Substitutions in a minibinder against a Spirosoma DMP19 domain protein

Target sequence: MPKSTYQDAIKNLDFANVVLTELPNEVGSRINDLIATFPDKEDQIIELLPYTIRLVYVIGELESVIGNDGLLSIFINYDKNQVDRFETAVEQSSHKKYLSLFKKARSLAESKYQLKDGINLADDLPEADIEEVFGYKIIDKIETIEEQMNELQDKGEYWNKIEALYEKSLNK

Starting binder sequence: SEEENEKLFDKMIDVLFDDIDDDNYDQYEISKLMMKLSPENKKKTYKMFVRVMEDPDPDFLAELEELANQ

Structure prediction before any mutation:
């Protein structure tokens, strides 16, 4: 077996010496580097991550995308399986209000474009005008939801629950 | 018309998502709009309601399901 398989790389992941405040950035950096090394294996890599590391990675990615590109971009640039993964990670973090907001945004977006396995909106409809697909009303409601999600993130409620899960997993 | 049906669906969106912070919903207004929607938009409405509303009234949920399957 070549040493460079993604399975071997996952087995050799070690975050034990990473300070908790730096854990999201370090997990994000190393997992993104791994995905860049094995670009056809992104889904497999994420599924094989240790449970808490997977949560840290997926939630960190979600927060980063919302912060950089906005919440609506989740429903434009990700396929159904990827969005399901985001939603599952939010659900597993036990943050009920954040999950409720995410579900509302997803339902609003899906009222205009039903997510599909294997292809995102941008690739499915590459010439589409986003404002014509969703309409002003839907975009505005999703932006309002985004603001409330960002408030929850700024209060640290999101990461506090993930940190507690990680500390628990270290003791087990 | 297709335009009129989409206008009604947009109004349903307003009724379902009137208060983003709260899971309140107006059963009477939803039922009224639901009856006027196309079969496709009835199904969309039911799926949206089931997905976003926590602990819905089971009798109302059954009513919506029945309407969505007409």
């Amino acid at each position: 077996m070549p040493k460079s398989t993604y399975q071997d790389a996952i087995k050799n992941l070690d975050f034990a010496n990473v300070v908790l405040t730096e854990l999201p950035n370090e997990v994000g950096s190393r997992i993104n580097d791994l995905i860049a090394t094995f670009p056809d294996k992104e889904d497999q890599i994420i599924e094989l991550l240790p449970y808490t590391i997977r949560l840290v990675y997926v939630i960190g990615e979600l927060e980063s995308v919302i912060g950089n590109d906005g919440l609506l971009s989740i429903f434009i640039n990700y396929d159904k399986n990827q969005v399901d993964r985001f939603e599952t990670a939010v659900e597993q973090s036990s943050h009920k209000k954040y999950l409720s907001l995410f579900k509302k945004a997803r339902s609003l977006a899906e009222s205009k474009y039903q997510l599909k396995d294997g292809i995102n909106l941008a690739d499915d409809l590459p010439e589409a005008d986003i404002e014509e697909v969703f309409g002003y009303k839907i975009i505005d409601k999703i932006e309002t939801i985004e603001e409330q999600m960002n408030e929850l993130q700024d209060k640290g409620e999101y990461w506090n629950k993930i940190e507690a899960l990680y500390e628990k997993s270290l003791n087990k | 018309s297709e335009e009129e049906n989409e206008k009604l669906f947009d109004k349903m969106i307003d009724v379902l998502f009137d208060d983003i912070d709260d899971d309140n919903y107006d059963q009477y207004e939803i039922s009224k709009l639901m009856m006027k929607l196309s079969p496709e938009n009835k199904k969309k409405t039911y799926k949206m309601f089931v997905r976003v509303m926590e602990d819905p009234d089971p009798d109302f949920l059954a009513e919506l399901e029945e309407l969505a399957n007409q």

The target was the DNA mimic protein DMP19 C-terminal domain-containing protein from Spirosoma, possibly a single domain of it. The site was lysine-rich and largely helical, spanning target residues K97 to Q114 and K137 to Q148. The 70-residue binder approached it with helix 1, the following loop and helix 3. All structures and binding outcomes here were computed rather than measured. Each variant was built on, and compared with, the best design so far, termed the incumbent.

Variant 1. When I13D and R51N were introduced into the starting design, predicted binding was greatly weakened. Binder I13, in helix 1, had packed against target K141. Binder R51, in helix 3, had formed a salt bridge with target E87 while lying against the like-charged R106. The variant could not be placed reliably on the target. Both replacements were short and polar and may have removed useful packing, but their effects could not be separated.

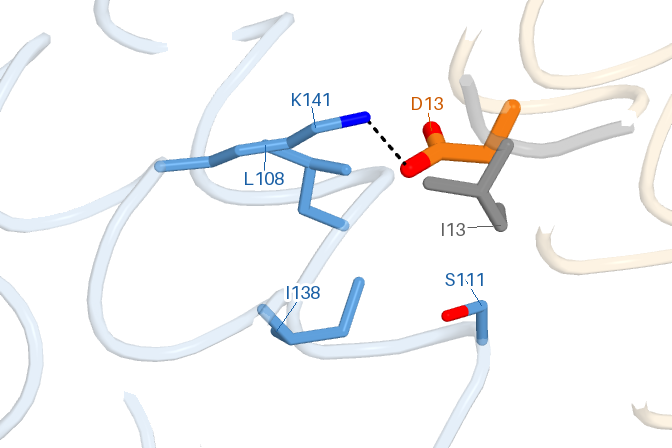
I13D beside target L108, S111, I138 and K141, with the old side chain gray, the new one orange and target residues blue. In every panel, a dashed line is a polar contact in that particular model; some don't hold up in repeat predictions, and the text doesn't count them.

Variant 2. D14N with F17A probably caused a large loss in predicted affinity. In binder helix 1, D14 had formed salt bridges with target K137 and K141, and F17 had packed against target K104, L108 and K141. No dependable bound arrangement emerged. The pair removed both a complementary charge and a large nonpolar surface, and either loss could have been responsible.

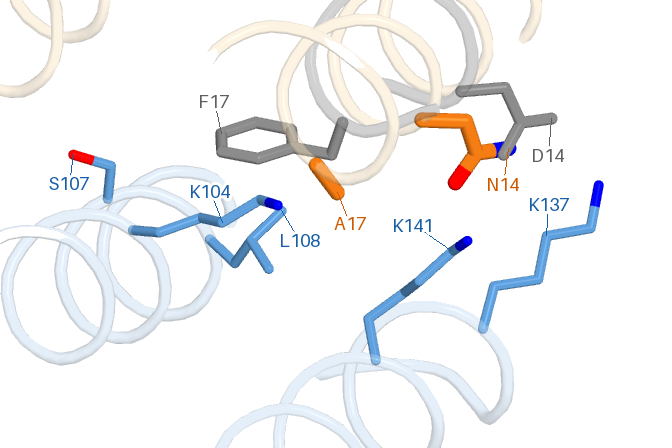
F17A and D14N near target K104, L108, K137 and K141.

Variant 3. Following D23Y and R51K, the modelled complex showed severely impaired binding. Binder loop residue D23 had formed a salt bridge with target K104, which tyrosine could not reproduce. Lysine at binder position 51 kept a positive charge where arginine had lain between target E87 and R106. The docking was too uncertain to reveal new contacts or implicate either substitution.

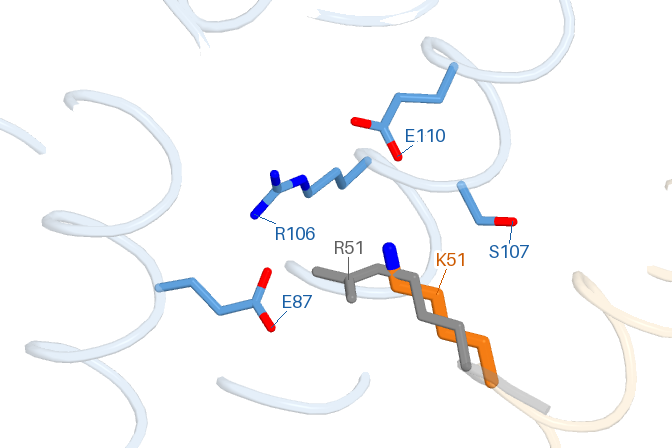
R51K among target E87, R106, S107 and E110.

Variant 4. With D21A, the binder was predicted to bind about as tightly as the incumbent. Loop residue D21 had made a salt bridge and a backbone hydrogen bond to target K97, plus a hydrogen bond to Q148. Alanine only grazed both, while binder I20 gained packing against target T144. The polar contacts apparently contributed little overall, perhaps because water competed for them. The starting design remained the incumbent.

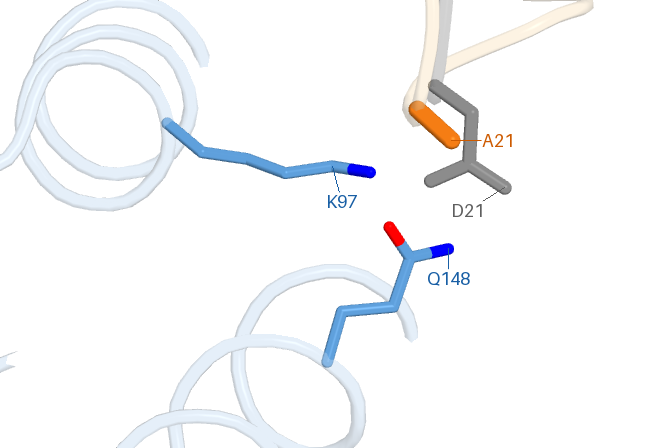
D21A beside target K97 and Q148.

Variant 5. Adding I13T and V52L was expected to make binding much weaker. Binder I13 had rested against target K141, and V52, in helix 3, against target K104. The model found no convincing placement for this variant. Threonine offered less nonpolar surface at position 13, and leucine may have crowded position 52, but neither explanation was isolated.

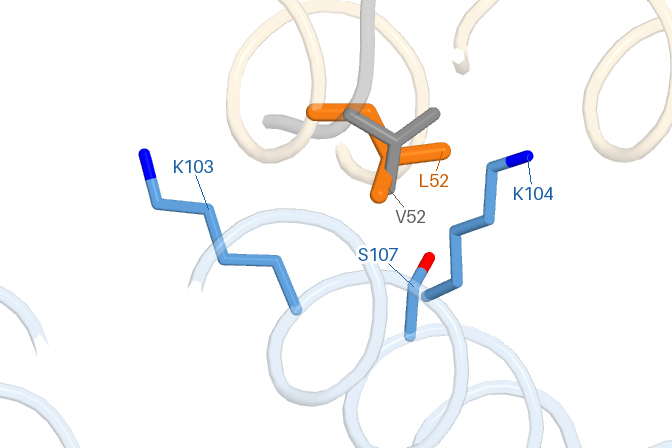
V52L beside target K103, K104 and S107.

Variant 6. When D14E and F17W were introduced, predicted binding fell sharply. Glutamate preserved the charge with which binder D14 had engaged target K137 and K141, but lengthened the side chain. Tryptophan enlarged the ring that had fitted against target K104, L108 and K141. No trustworthy complex resulted, suggesting that at least one position was sensitive to shape as well as chemical class.

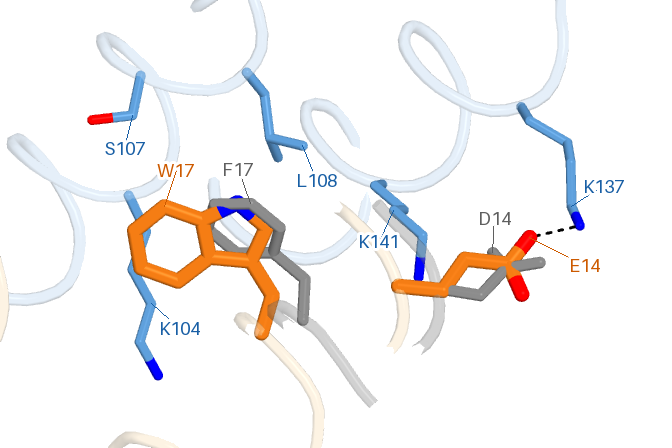
F17W and D14E near target K104, L108, K137 and K141.

Variant 7. I20L with D22S probably gave a gain in predicted affinity. In the binder loop, I20 had packed against target I145 and made a backbone hydrogen bond to K104. Leucine kept both, added packing against target T144 and Q148, and made a backbone hydrogen bond to K97. Binder S22 formed a backbone hydrogen bond to target K104, which D22 had only brushed. Elsewhere, binder E6 paired with target K112 and binder I13 packed against K137, while binder M48 lost its packing on S111. Leucine's different branching may have seated the loop better, although serine could also have contributed. Both substitutions were carried forward.

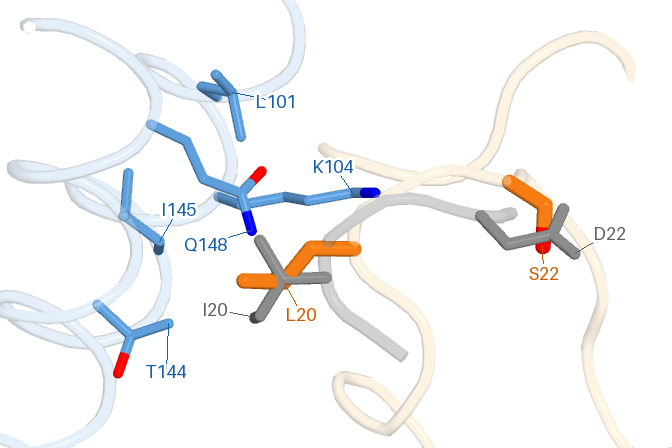
I20L and D22S near target L101, K104, T144, I145 and Q148.

Variant 8. Following F17T, the complex showed greatly impaired binding in the prediction. In the incumbent, binder F17 had packed against target K104 and L108, with a backbone hydrogen bond to K141. With threonine, the binder had no well-defined position on the target. This single substitution implicated position 17 directly: a small polar residue presumably could not cover the leucine and the hydrocarbon portion of the lysine.

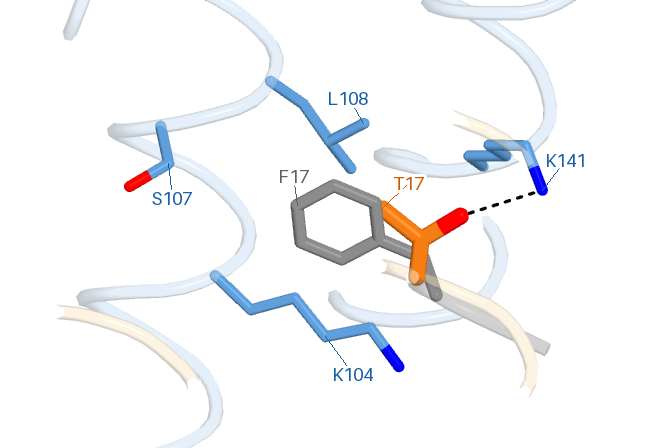
F17T beside target K104, S107, L108 and K141.

Variant 9. With D18E and D19E, the binder was predicted to bind far more loosely. D18, in helix 1, and D19, in the loop, had made only glancing contact with target K141 and K104, respectively. Charge was conserved, yet no reliable complex was obtained. The contacts did not explain this result, though the shorter aspartates may have helped shape the helix-to-loop junction.

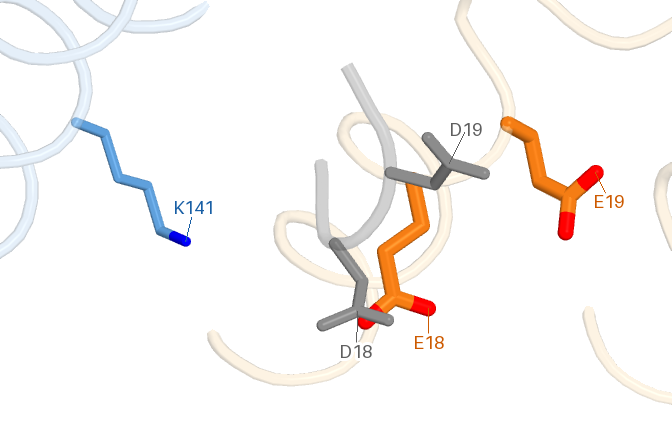
D18E and D19E near target K141.

Variant 10. Adding L20E was expected to weaken binding greatly. Binder L20 had packed against target T144, I145 and Q148, with backbone hydrogen bonds to K97 and K104. Glutamate held no persistent target contact. Binder D10, I13 and D14 also lost their packing against target K137, with I13 shifting to K141. Despite the surrounding lysines, this spot appeared to need a hydrophobic side chain rather than a negative charge.

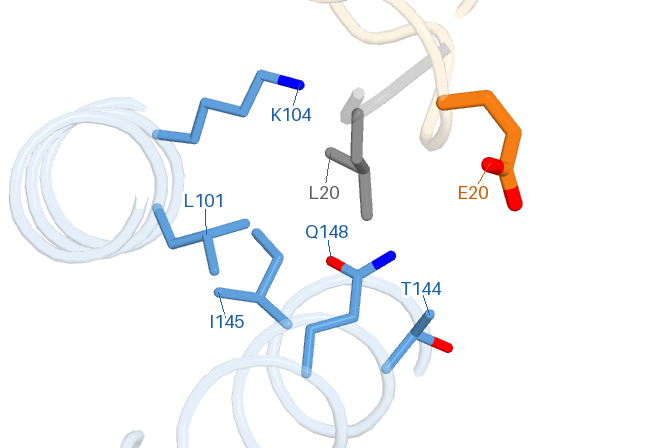
L20E near target L101, K104, T144, I145 and Q148.

Variant 11. When V52T was introduced into the incumbent, predicted binding improved. Threonine, similar to valine in size and branching, packed against target K104 as before. Nearby in helix 3, binder M48 gained packing against target L108, and binder R51 lost its packing against R106. No new hydrogen bond to the target accounted for the gain, which may have reflected a small repositioning of the helix. V52T was retained.

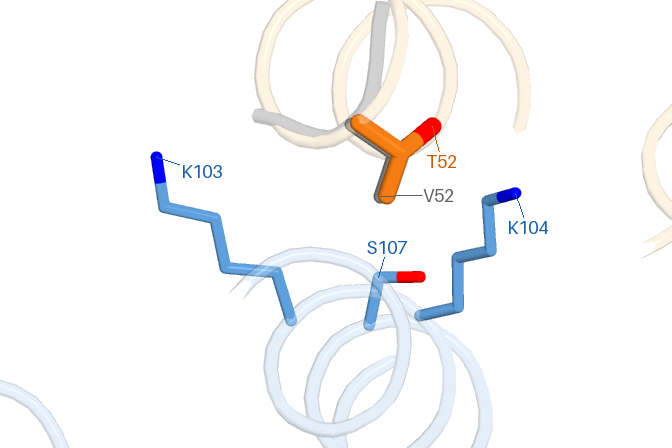
V52T beside target K103, K104 and S107.

Variant 12. Q27E with R51M probably brought a gain in predicted affinity. Binder position 27, in helix 2, had no lasting target contact before or after. Methionine at position 51 gave up the salt bridge to target E87, but removed the positive charge near R106 and packed against R106 and S107. Binder K47 gained a salt bridge to target E110 and a hydrogen bond to Q114, and binder T52 reached K103. Relief of repulsion by a long neutral side chain was a plausible cause, although a longer-range electrostatic effect of E27 could not be excluded. Both substitutions entered the incumbent.

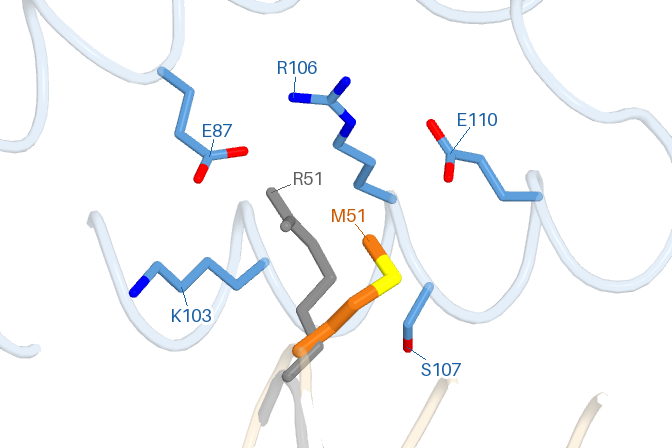
R51M among target E87, K103, R106, S107 and E110.

Variant 13. Following F17M, the modelled complex showed impaired binding. Methionine kept the packing against target K104 and L108 but lost the backbone hydrogen bond to K141, and binder T52 lost its packing against target K103. New salt bridges from binder D14 and E54 to target K141 and K96, respectively, and a backbone hydrogen bond from binder S22 to K104 did not compensate. A flexible hydrophobic chain seemed only a partial replacement for the rigid phenyl ring.

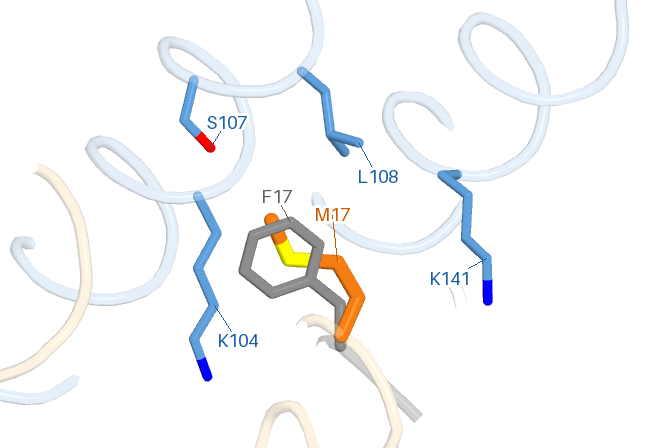
F17M beside target K104, S107, L108 and K141.

Variant 14. With K47H and T52W, the binder was predicted to bind much more loosely than the incumbent. In helix 3, histidine lost the links that K47 had made to target E110 and Q114, plausibly because it was shorter and mostly uncharged. Tryptophan kept the packing against target K103 and K104 and added a hydrogen bond to S107. The lost salt bridge, the added bulk or both could have outweighed that bond.

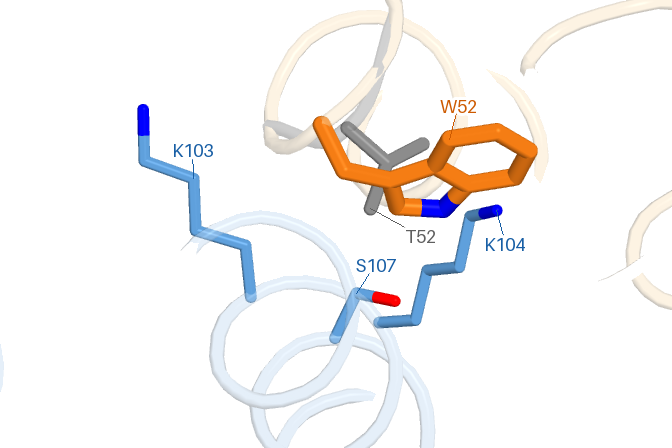
T52W beside target K103, K104 and S107.

Variant 15. Adding D21E was expected to make essentially no difference to binding. Binder D21 had formed a salt bridge with target K97, whereas glutamate only skimmed K97 and Q148. Binder S22 gained a backbone hydrogen bond and D23 a salt bridge, both to target K104, which may have offset the loss. As with alanine, position 21 appeared tolerant. The substitution was not retained.

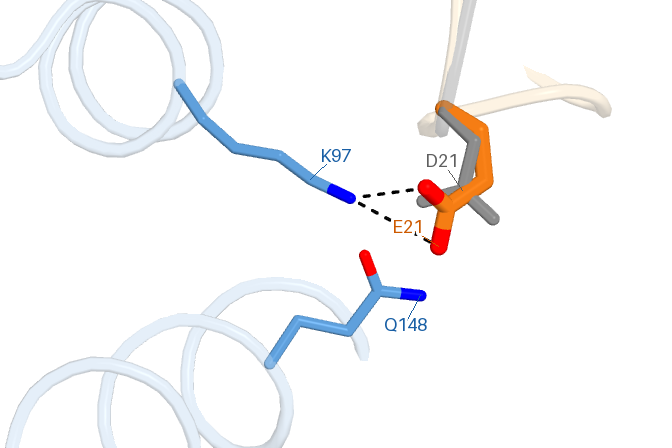
D21E beside target K97 and Q148.

The best design was variant 12, carrying I20L, D22S, Q27E, R51M and V52T. It was predicted to bind far better than the starting design, and its interface was modelled with confidence.

Final binder sequence: SEEENEKLFDKMIDVLFDDLDSDNYDEYEISKLMMKLSPENKKKTYKMFVMTMEDPDPDFLAELEELANQ

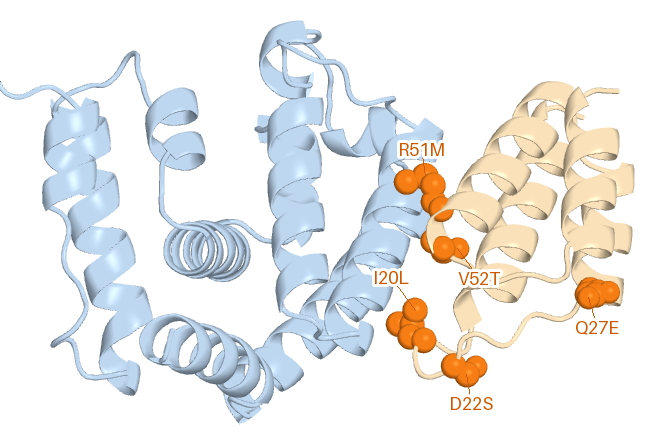
The final complex, with the target pale blue, the binder pale orange and side chains that differ from the start shown as orange spheres.

Overall, the predictions favored a closely fitted hydrophobic center bordered by complementary charges. The clearest preferences were phenylalanine at binder position 17, against target K104 and L108, and a hydrophobic residue at position 20, where leucine met target L101, I145 and Q148. Binder F9, I13 and M48 extended this packing across target S107, L108, S111, K137 and I138. In helix 3, the favored design placed neutral methionine at position 51 beside target R106, and compact threonine at position 52 against K103 and K104. At the border, binder E6, D14 and K47 paired with target K112, K137 and E110, respectively, although none was tested alone, and the salt bridge from binder D21 appeared dispensable.

The predictions argued against threonine or methionine at binder position 17 and glutamate at position 20. On the weaker evidence of paired substitutions, they also disfavored polar residues at position 13, alanine or tryptophan at 17, longer acidic side chains at 14, 18 and 19, histidine at 47, positive charge at 51 and added bulk at 52.